The starting design is a 64-residue minibinder against 6-pyruvoyl tetrahydrobiopterin synthase.

Target sequence: MFTLEKRFTFEASHCLHHHDSKCNRLHGHSYALVVEVTAEQLVLDGPKRGMVMDFDDITTYVRPLLVDYLDHHHLNDTLGTDSPTAEFIAYWAYKYLQAHLPHLSAVTVEETPTTRATYRPRPGARVLPNEGEDGHAATLR

Starting design: QLPVMTLKPLKLFRYEKEGDTKYFYMRMKDEDGNIIDVKLEENKETEAMEYVLYNGKKYRLKLQ

Co-folded model of the target and the binder:
């Protein structure tokens, strides 16, 4: 099994709530977003022969996530949460990217150089999209 | 002690670190709906943005 990772950086602000009271403390970080793609086989023929996928394609799909939701944003607003923890950001980013990136296996968020959170669903798990990307919640039948 | 400015964050333009202190340059909205661009200063003890630097004055930040 082959794994590709690409690392992106962004800067954002957030406010986290504590003890069910409003927390009016504004924080921010220089984050990293690490996108992981996994495949069992390399591409056998054509201009991408010997690749899992082109790193430039990963960048193409990640850039709108960064520009529209993450980089230079207040994450409480753009992600629609009171608690934009590294875990929540990783999960939200996974849900965004899964519609665009084939073979997406994990998303990692680093809040500091020494701390990271990873969302890695089990293979075959159904992961619902973010509300608002398609305008529909997934219907369970 | 310090006068209060009540603001809602809208956009982070950048942050910078001067010595050990973080500063944000942010677009924010006041209670009247006016959009202003301000410099925020970290309180190093809490590591939160607690002060607004605006027009040569310092205010205590209160988040909407």
């Amino acid at each position: 099994m082959f794994t590709l990772e690409k690392r992106f950086t962004f800067e954002a602000s957030h406010c986290l709530h504590h003890h069910d009271s409003k927390c009016n403390r504004l924080h921010g970080h220089s984050y990293a977003l690490v996108v992981e793609v996994t495949a069992e086989q390399l591409v056998l023929d054509g201009p991408k022969r010997g690749m899992v996928m082109d790193f430039d394609d990963i960048t193409t799909y990640v850039r709108p996530l960064l520009v529209d939701y993450l980089d230079h944003h207040h994450l409480n607003d753009t992600l629609g949460t009171d608690s934009p923890t590294a875990e929540f950001i990783a999960y939200w980013a996974y849900k965004y990217l899964q519609a665009h990136l084939p073979h997406l296996s994990a998303v990692t968020v680093e809040e500091t150089p020494t701390t990271r959170a990873t969302y890695r669903p089990r293979p075959g798990a159904r992961v619902l999209p973010n509300e608002g990307e398609d305008g529909h919640a997934a219907t369970l039948r | 002690q310090l006068p209060v400015m009540t603001l809602k964050p809208l956009k982070l333009f950048r942050y910078e670190k001067e010595g050990d202190t973080k500063y944000f340059y942010m677009r924010m909205k006041d209670e009247d709906g006016n959009i202003i661009d301000v410099k925020l200063e970290e309180n190093k003890e809490t590591e939160a943005m607690e002060y607004v630097l605006y027009n040569g004055k310092k205010y205590r930040l209160k988040l909407q």

Binder strand 1 lies against target E11, A12, H72 and H74, forming backbone hydrogen bonds with H72. Strand 4 bonds through its backbone to target L26 and H27, while strands 2 and 5 pack nearby. All structures, and all gains, losses and ties in binding, are computational estimates rather than measurements. Each variant is compared with the best design up to that point, called the parent sequence.

## P9→L and M26→E

Binder P9 rests on target L26 and H74, while M26, in binder strand 2, grazes target S13 and L26. With P9→L and M26→E, the binder is expected to bind less tightly. No reliable pose emerges, so the cause is unclear, though a charge beside a target leucine may be unfavorable.

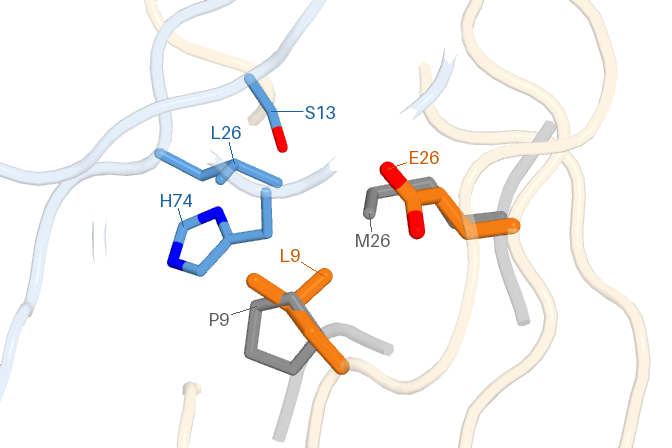
P9→L and M26→E near target S13, L26 and H74, with old side chains gray, new ones orange and target residues blue. Dashes in these pictures mark polar contacts in a single prediction; the text goes by what most predictions agree on, which may be fewer bonds.

## L12→K and K22→L

Binder L12 packs against target E11, A12 and H72, and binder K22 hydrogen-bonds to the backbone of target G28. With L12→K and K22→L in place, predicted binding is weaker than for the parent sequence. The pose is uncertain, and either charging a packing position or removing a hydrogen-bond donor could be responsible.

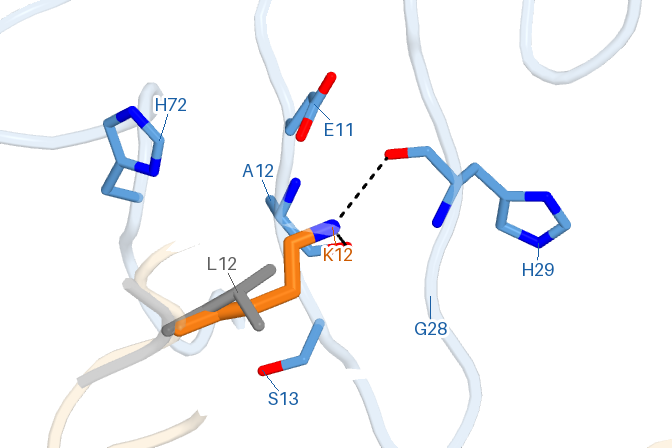
L12→K with target E11, A12, S13 and H72.

## L10→M

L10, in binder strand 1, only brushes target H74. Variant L10→M is predicted to preserve affinity, and the parent sequence stays. Methionine makes the same marginal contact, which probably explains the tolerance.

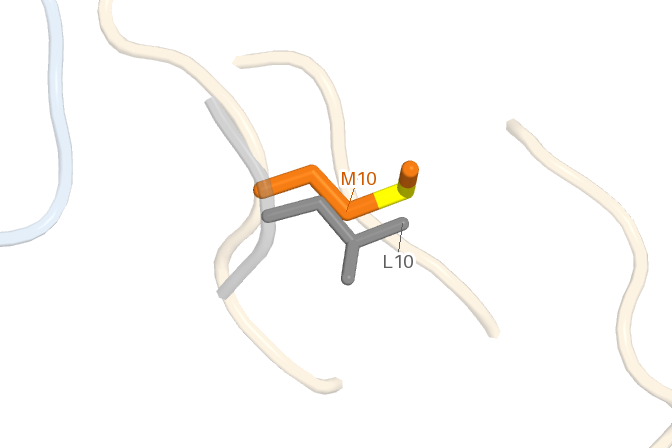
L10→M, with no target residue close enough to draw.

## P9→Q

This replacement puts a polar amide where binder P9 meets target L26 and H74. The P9→Q variant shows essentially unchanged computed binding and is not kept. Glutamine packs against and hydrogen-bonds to target H74, but backbone bonds to target H72 disappear, so gains and losses may cancel.

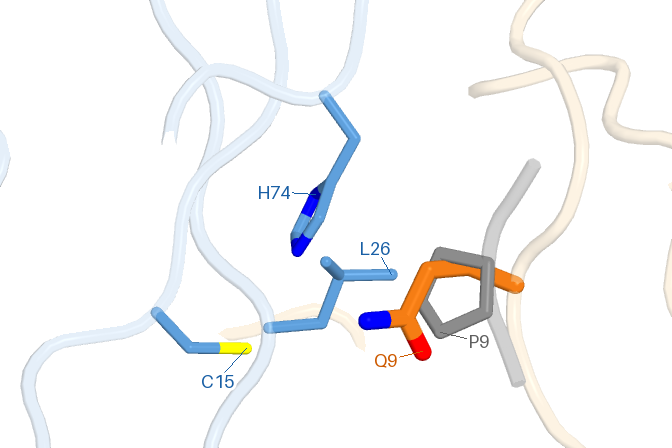
P9→Q with target C15, L26 and H74.

## P9→H and A48→M

Binder P9 contacts target L26 and H74, and A48, in binder strand 4, sits against target R25. With P9→H and A48→M, the binder is expected to bind far less tightly. Both side chains grow, but there is no dependable pose to show whether either crowds the interface.

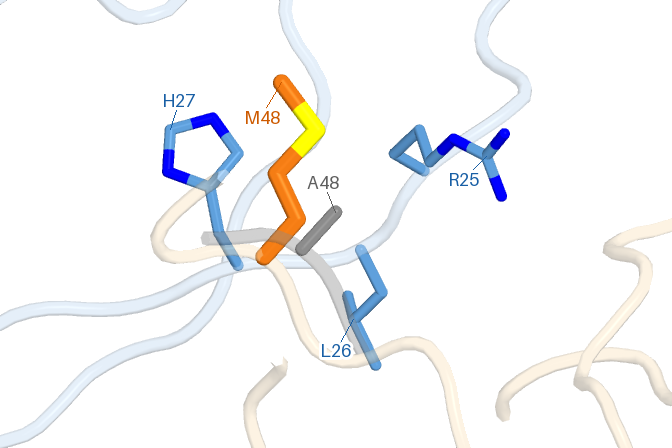
A48→M with target R25, L26 and H27.

## F13→W and A48→V

Binder F13 bonds through its backbone to target H72, while binder A48 touches target R25. With F13→W and A48→V in place, modelled binding is weaker than for the parent sequence. The new contacts cannot be assigned with confidence, leaving the loss unexplained.

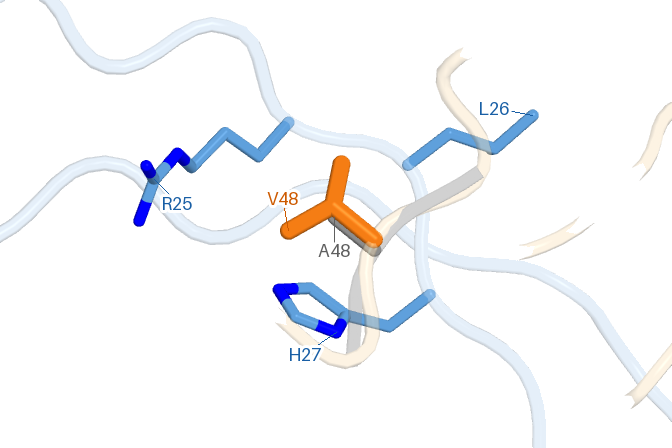
A48→V with target R25, L26 and H27.

## F13→R and A48→Y

The same binder positions, next to target H72 and R25, now receive arginine and tyrosine. Variant F13→R with A48→Y is predicted to preserve affinity and is not carried forward. Binder R13 keeps the backbone bond, and Y48 spreads over target L16, R25 and H27. Bulk alone therefore seems to be no obstacle at position 48.

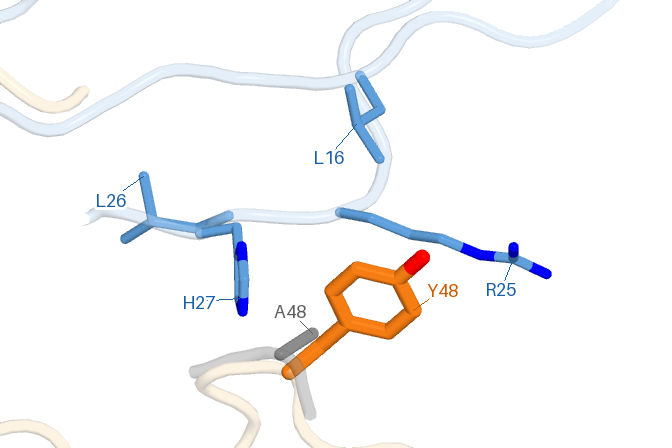
A48→Y with target L16, R25, L26 and H27.

## F24→M and T46→E

F24, in binder strand 2, lies on target H27 and G28, and T46, in a binder loop, leans on target R25. The variant with F24→M and T46→E shows improved predicted binding and becomes the parent sequence.

Binder M24 packs against target S13, L26 and H27, while E46 forms a salt bridge and a backbone hydrogen bond with target R25. Flexible methionine may fit better than a rigid ring, and glutamate complements arginine's charge, but their contributions cannot be separated.

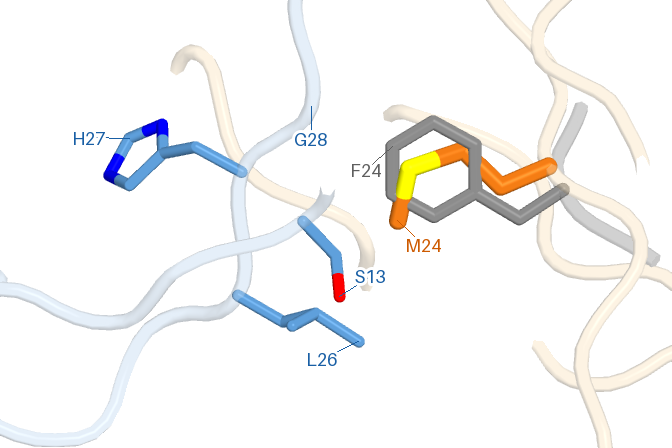
F24→M with target S13, L26, H27 and G28.

## E47→Q

The backbone of binder E47 hydrogen-bonds to target H27. With E47→Q, the binder is expected to bind about as tightly, and E47 stays. The bond persists, suggesting that the main chain matters more here than the charge.

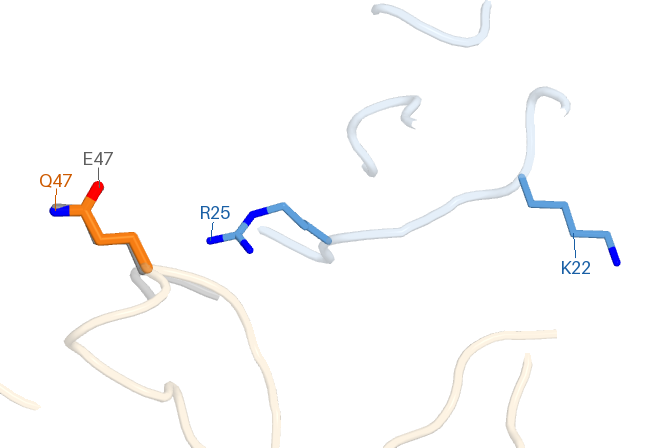
E47→Q with target K22 and R25.

## Y15→R

Y15, in binder strand 1, touches target E11 and G28 and has a backbone hydrogen bond to E11. With Y15→R in place, predicted binding is stronger than for the parent sequence, and the replacement is kept.

Arginine forms a salt bridge with target E11, packs along G28 and H29, and hydrogen-bonds to S30. The gain plausibly reflects a long, flexible side chain reaching across these target strands, with charge possibly contributing.

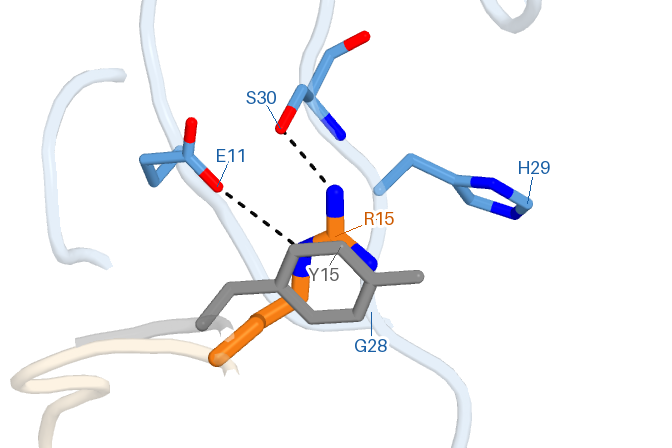
Y15→R with target E11, G28, H29 and S30.

## L10→M and L61→I

Binder L10 skims target H74, and L61, in binder strand 5, just reaches target L26. Variant L10→M with L61→I is predicted to lower affinity sharply, and its pose is unreliable. Because L10→M was neutral in an earlier parent sequence, suspicion falls on L61→I or the combination, though such light contacts do not explain the loss.

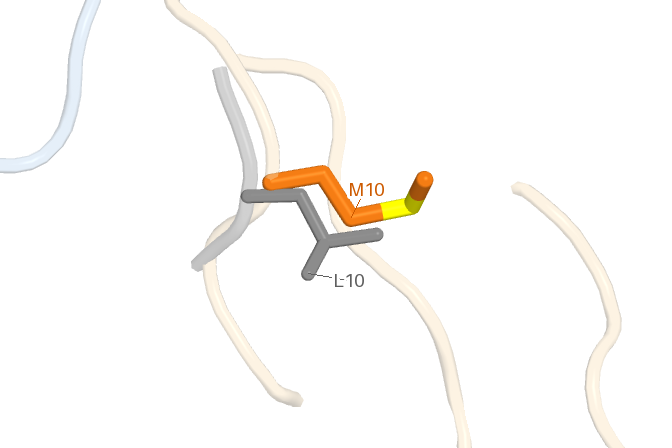
L10→M, with no target residue near enough to show.

## K8→N and M49→Y

Binder K8 forms a salt bridge with target D77, while binder M49 packs against target L26 and pairs with its backbone. The variant with K8→N and M49→Y shows about the same computed binding and is not kept. Binder N8 makes no steady contact, whereas Y49 retains the old interactions and adds target H27. Extra packing may offset the lost salt bridge.

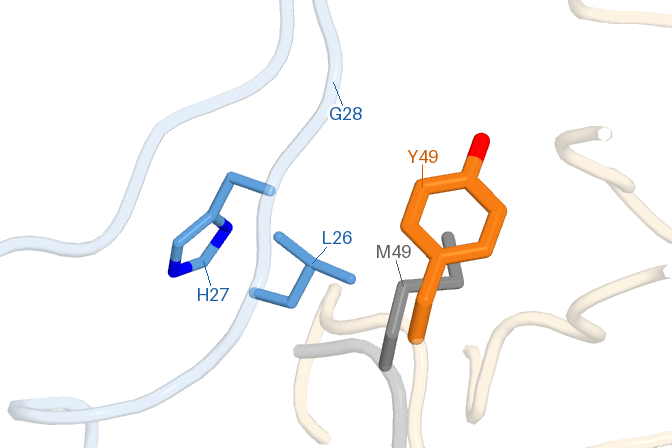
M49→Y with target L26, H27 and G28.

## K11→R and M49→Y

Binder K11 lightly touches target H72, and binder M49 sits on target L26. With K11→R and M49→Y, the binder is expected to bind more tightly, and both enter the parent sequence.

Binder R11 now packs against target H72, Y49 covers target L26 and H27, and binder L61 settles onto target L26. The gain could come from arginine, from tyrosine with the binder's K8 salt bridge intact, or from both.

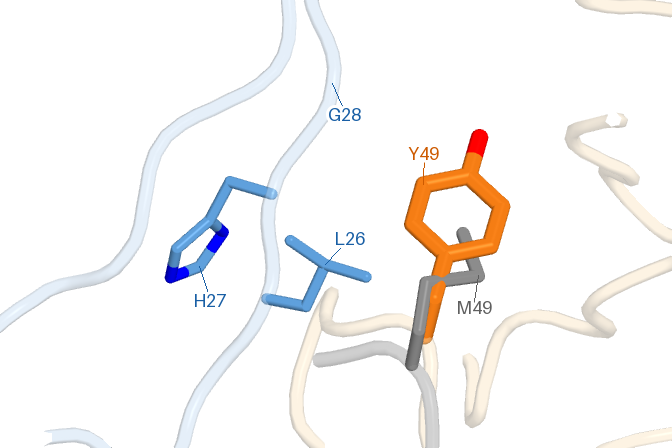
M49→Y beside target L26, H27 and G28.

## F13→L

Binder F13 engages target H72 through a backbone hydrogen bond. With F13→L in place, modelled binding is about the same as for the parent sequence, which stays. Leucine preserves that bond, although neighboring binder L12 loses a backbone bond to the same histidine. The aromatic ring appears dispensable.

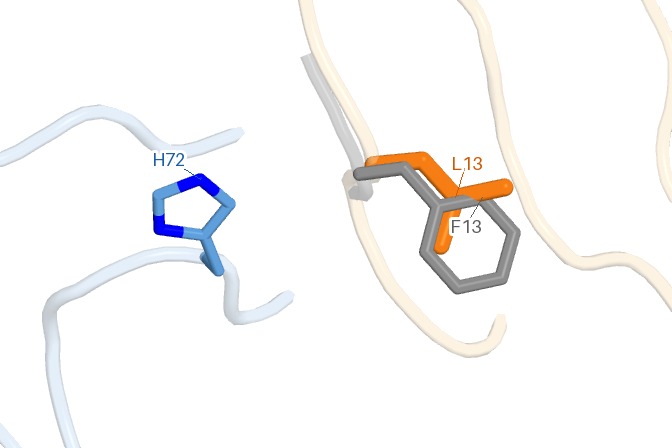
F13→L with target H72.

## Y49→Q and L63→V

Binder Y49 covers target L26 and H27, and L63, in binder strand 5, contacts target C23, N24 and L26. Variant Y49→Q with L63→V is predicted to lower affinity greatly. Neither new residue holds a steady contact, the pose shifts, and some backbone bonding to target H72 is lost. Hydrophobic cover around target L26 probably helps position the whole binder.

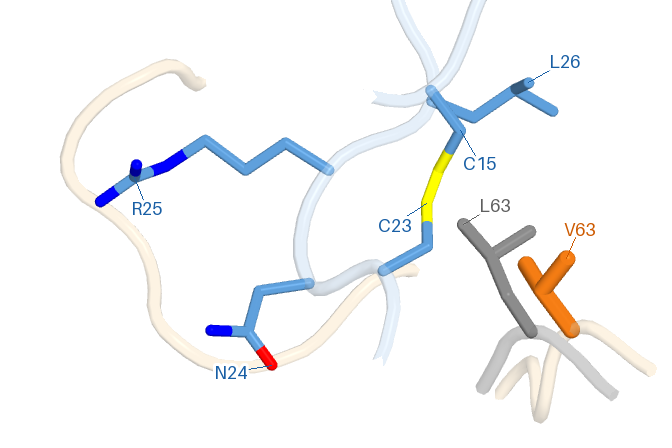
L63→V with target C23, N24, R25 and L26.

## K8→G and L12→F

Binder K8 pairs with target D77, while binder L12 nestles against target A12, S13 and H72 and bonds to the H72 backbone. The variant with K8→G and L12→F shows greatly reduced predicted binding.

Binder F12 still packs but loses its backbone bonding, and the salt bridges to target D77 and E11 vanish. The larger ring may displace strand 1, and glycine may loosen it.

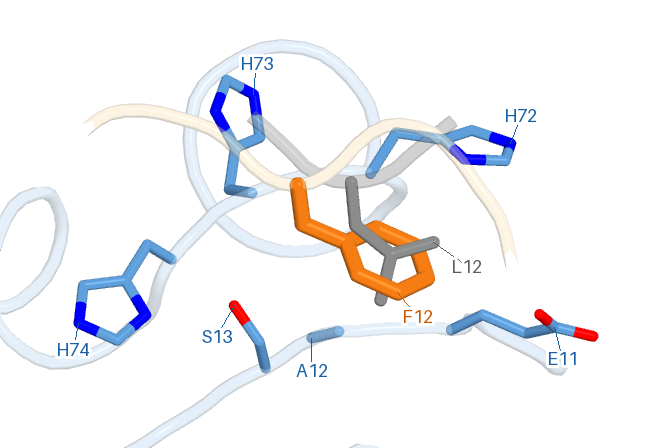
L12→F with target E11, A12, S13 and H72.

## R15→M and L53→I

Binder R15 spans target E11, G28, H29 and S30, whereas L53, in binder strand 4, has no lasting target contact. With R15→M and L53→I, the binder is expected to bind about as tightly, and neither is kept. Methionine packs against target E11, G28 and H29 without the polar bonds, suggesting that reach and flexibility matter more than charge.

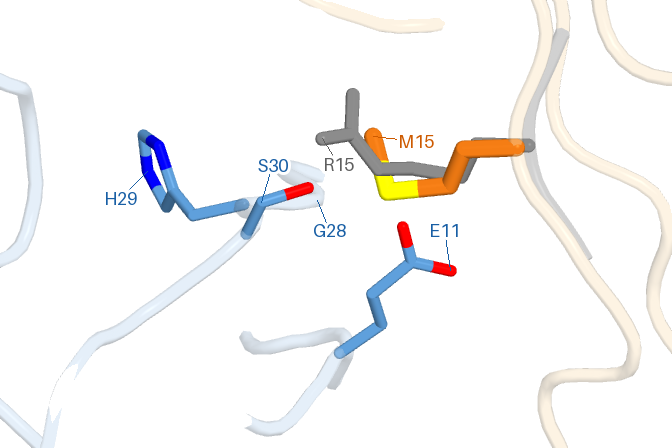
R15→M with target E11, G28, H29 and S30.

## L10→I and L12→A

Binder L10 grazes target H74, and binder L12 fits against target A12, S13 and H72. With L10→I and L12→A in place, predicted binding is weaker than for the parent sequence. Isoleucine remains peripheral, while alanine keeps the backbone bonding but packs only against target A12. Lost packing is the likelier cause, although it is not isolated.

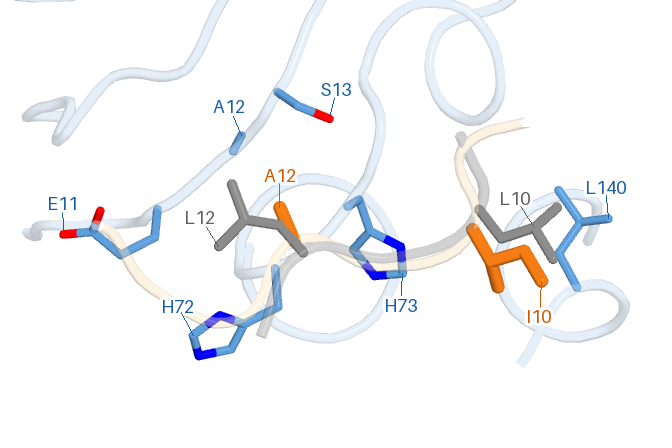
L12→A and L10→I with target E11, A12, S13 and H72.

## The resulting design

The best design carries K11→R, Y15→R, F24→M, T46→E and M49→Y. It is predicted to bind far better than the starting design, with a confidently modelled interface.

Final sequence: QLPVMTLKPLRLFRREKEGDTKYMYMRMKDEDGNIIDVKLEENKEEEAYEYVLYNGKKYRLKLQ

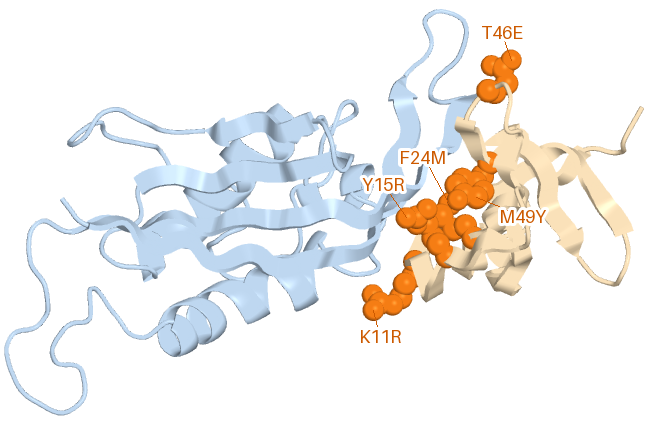
The final complex, with the target pale blue, the binder pale orange and side chains that differ from the start as orange spheres.

The predictions favor a binder held by backbone hydrogen bonds, from positions 12 and 13 to target H72 and from 47 and 49 to target H27 and L26. Around target L26 they favor substantial hydrophobic or aromatic side chains, supplied by binder M24, Y49, L61 and L63. Leucine appears best sized for position 12, and position 15 suits a long, flexible residue such as arginine or methionine. Binder K8 and E46 complement the charges of target D77 and R25, and binder R11 adds packing against target H72.

Positions 13 and 47 tolerate some side-chain variety. Judging from paired replacements, the changes to avoid are shrinking, enlarging or charging position 12, thinning the hydrophobic cover at 49 and 63, and putting beta-branched residues at 61 or 63.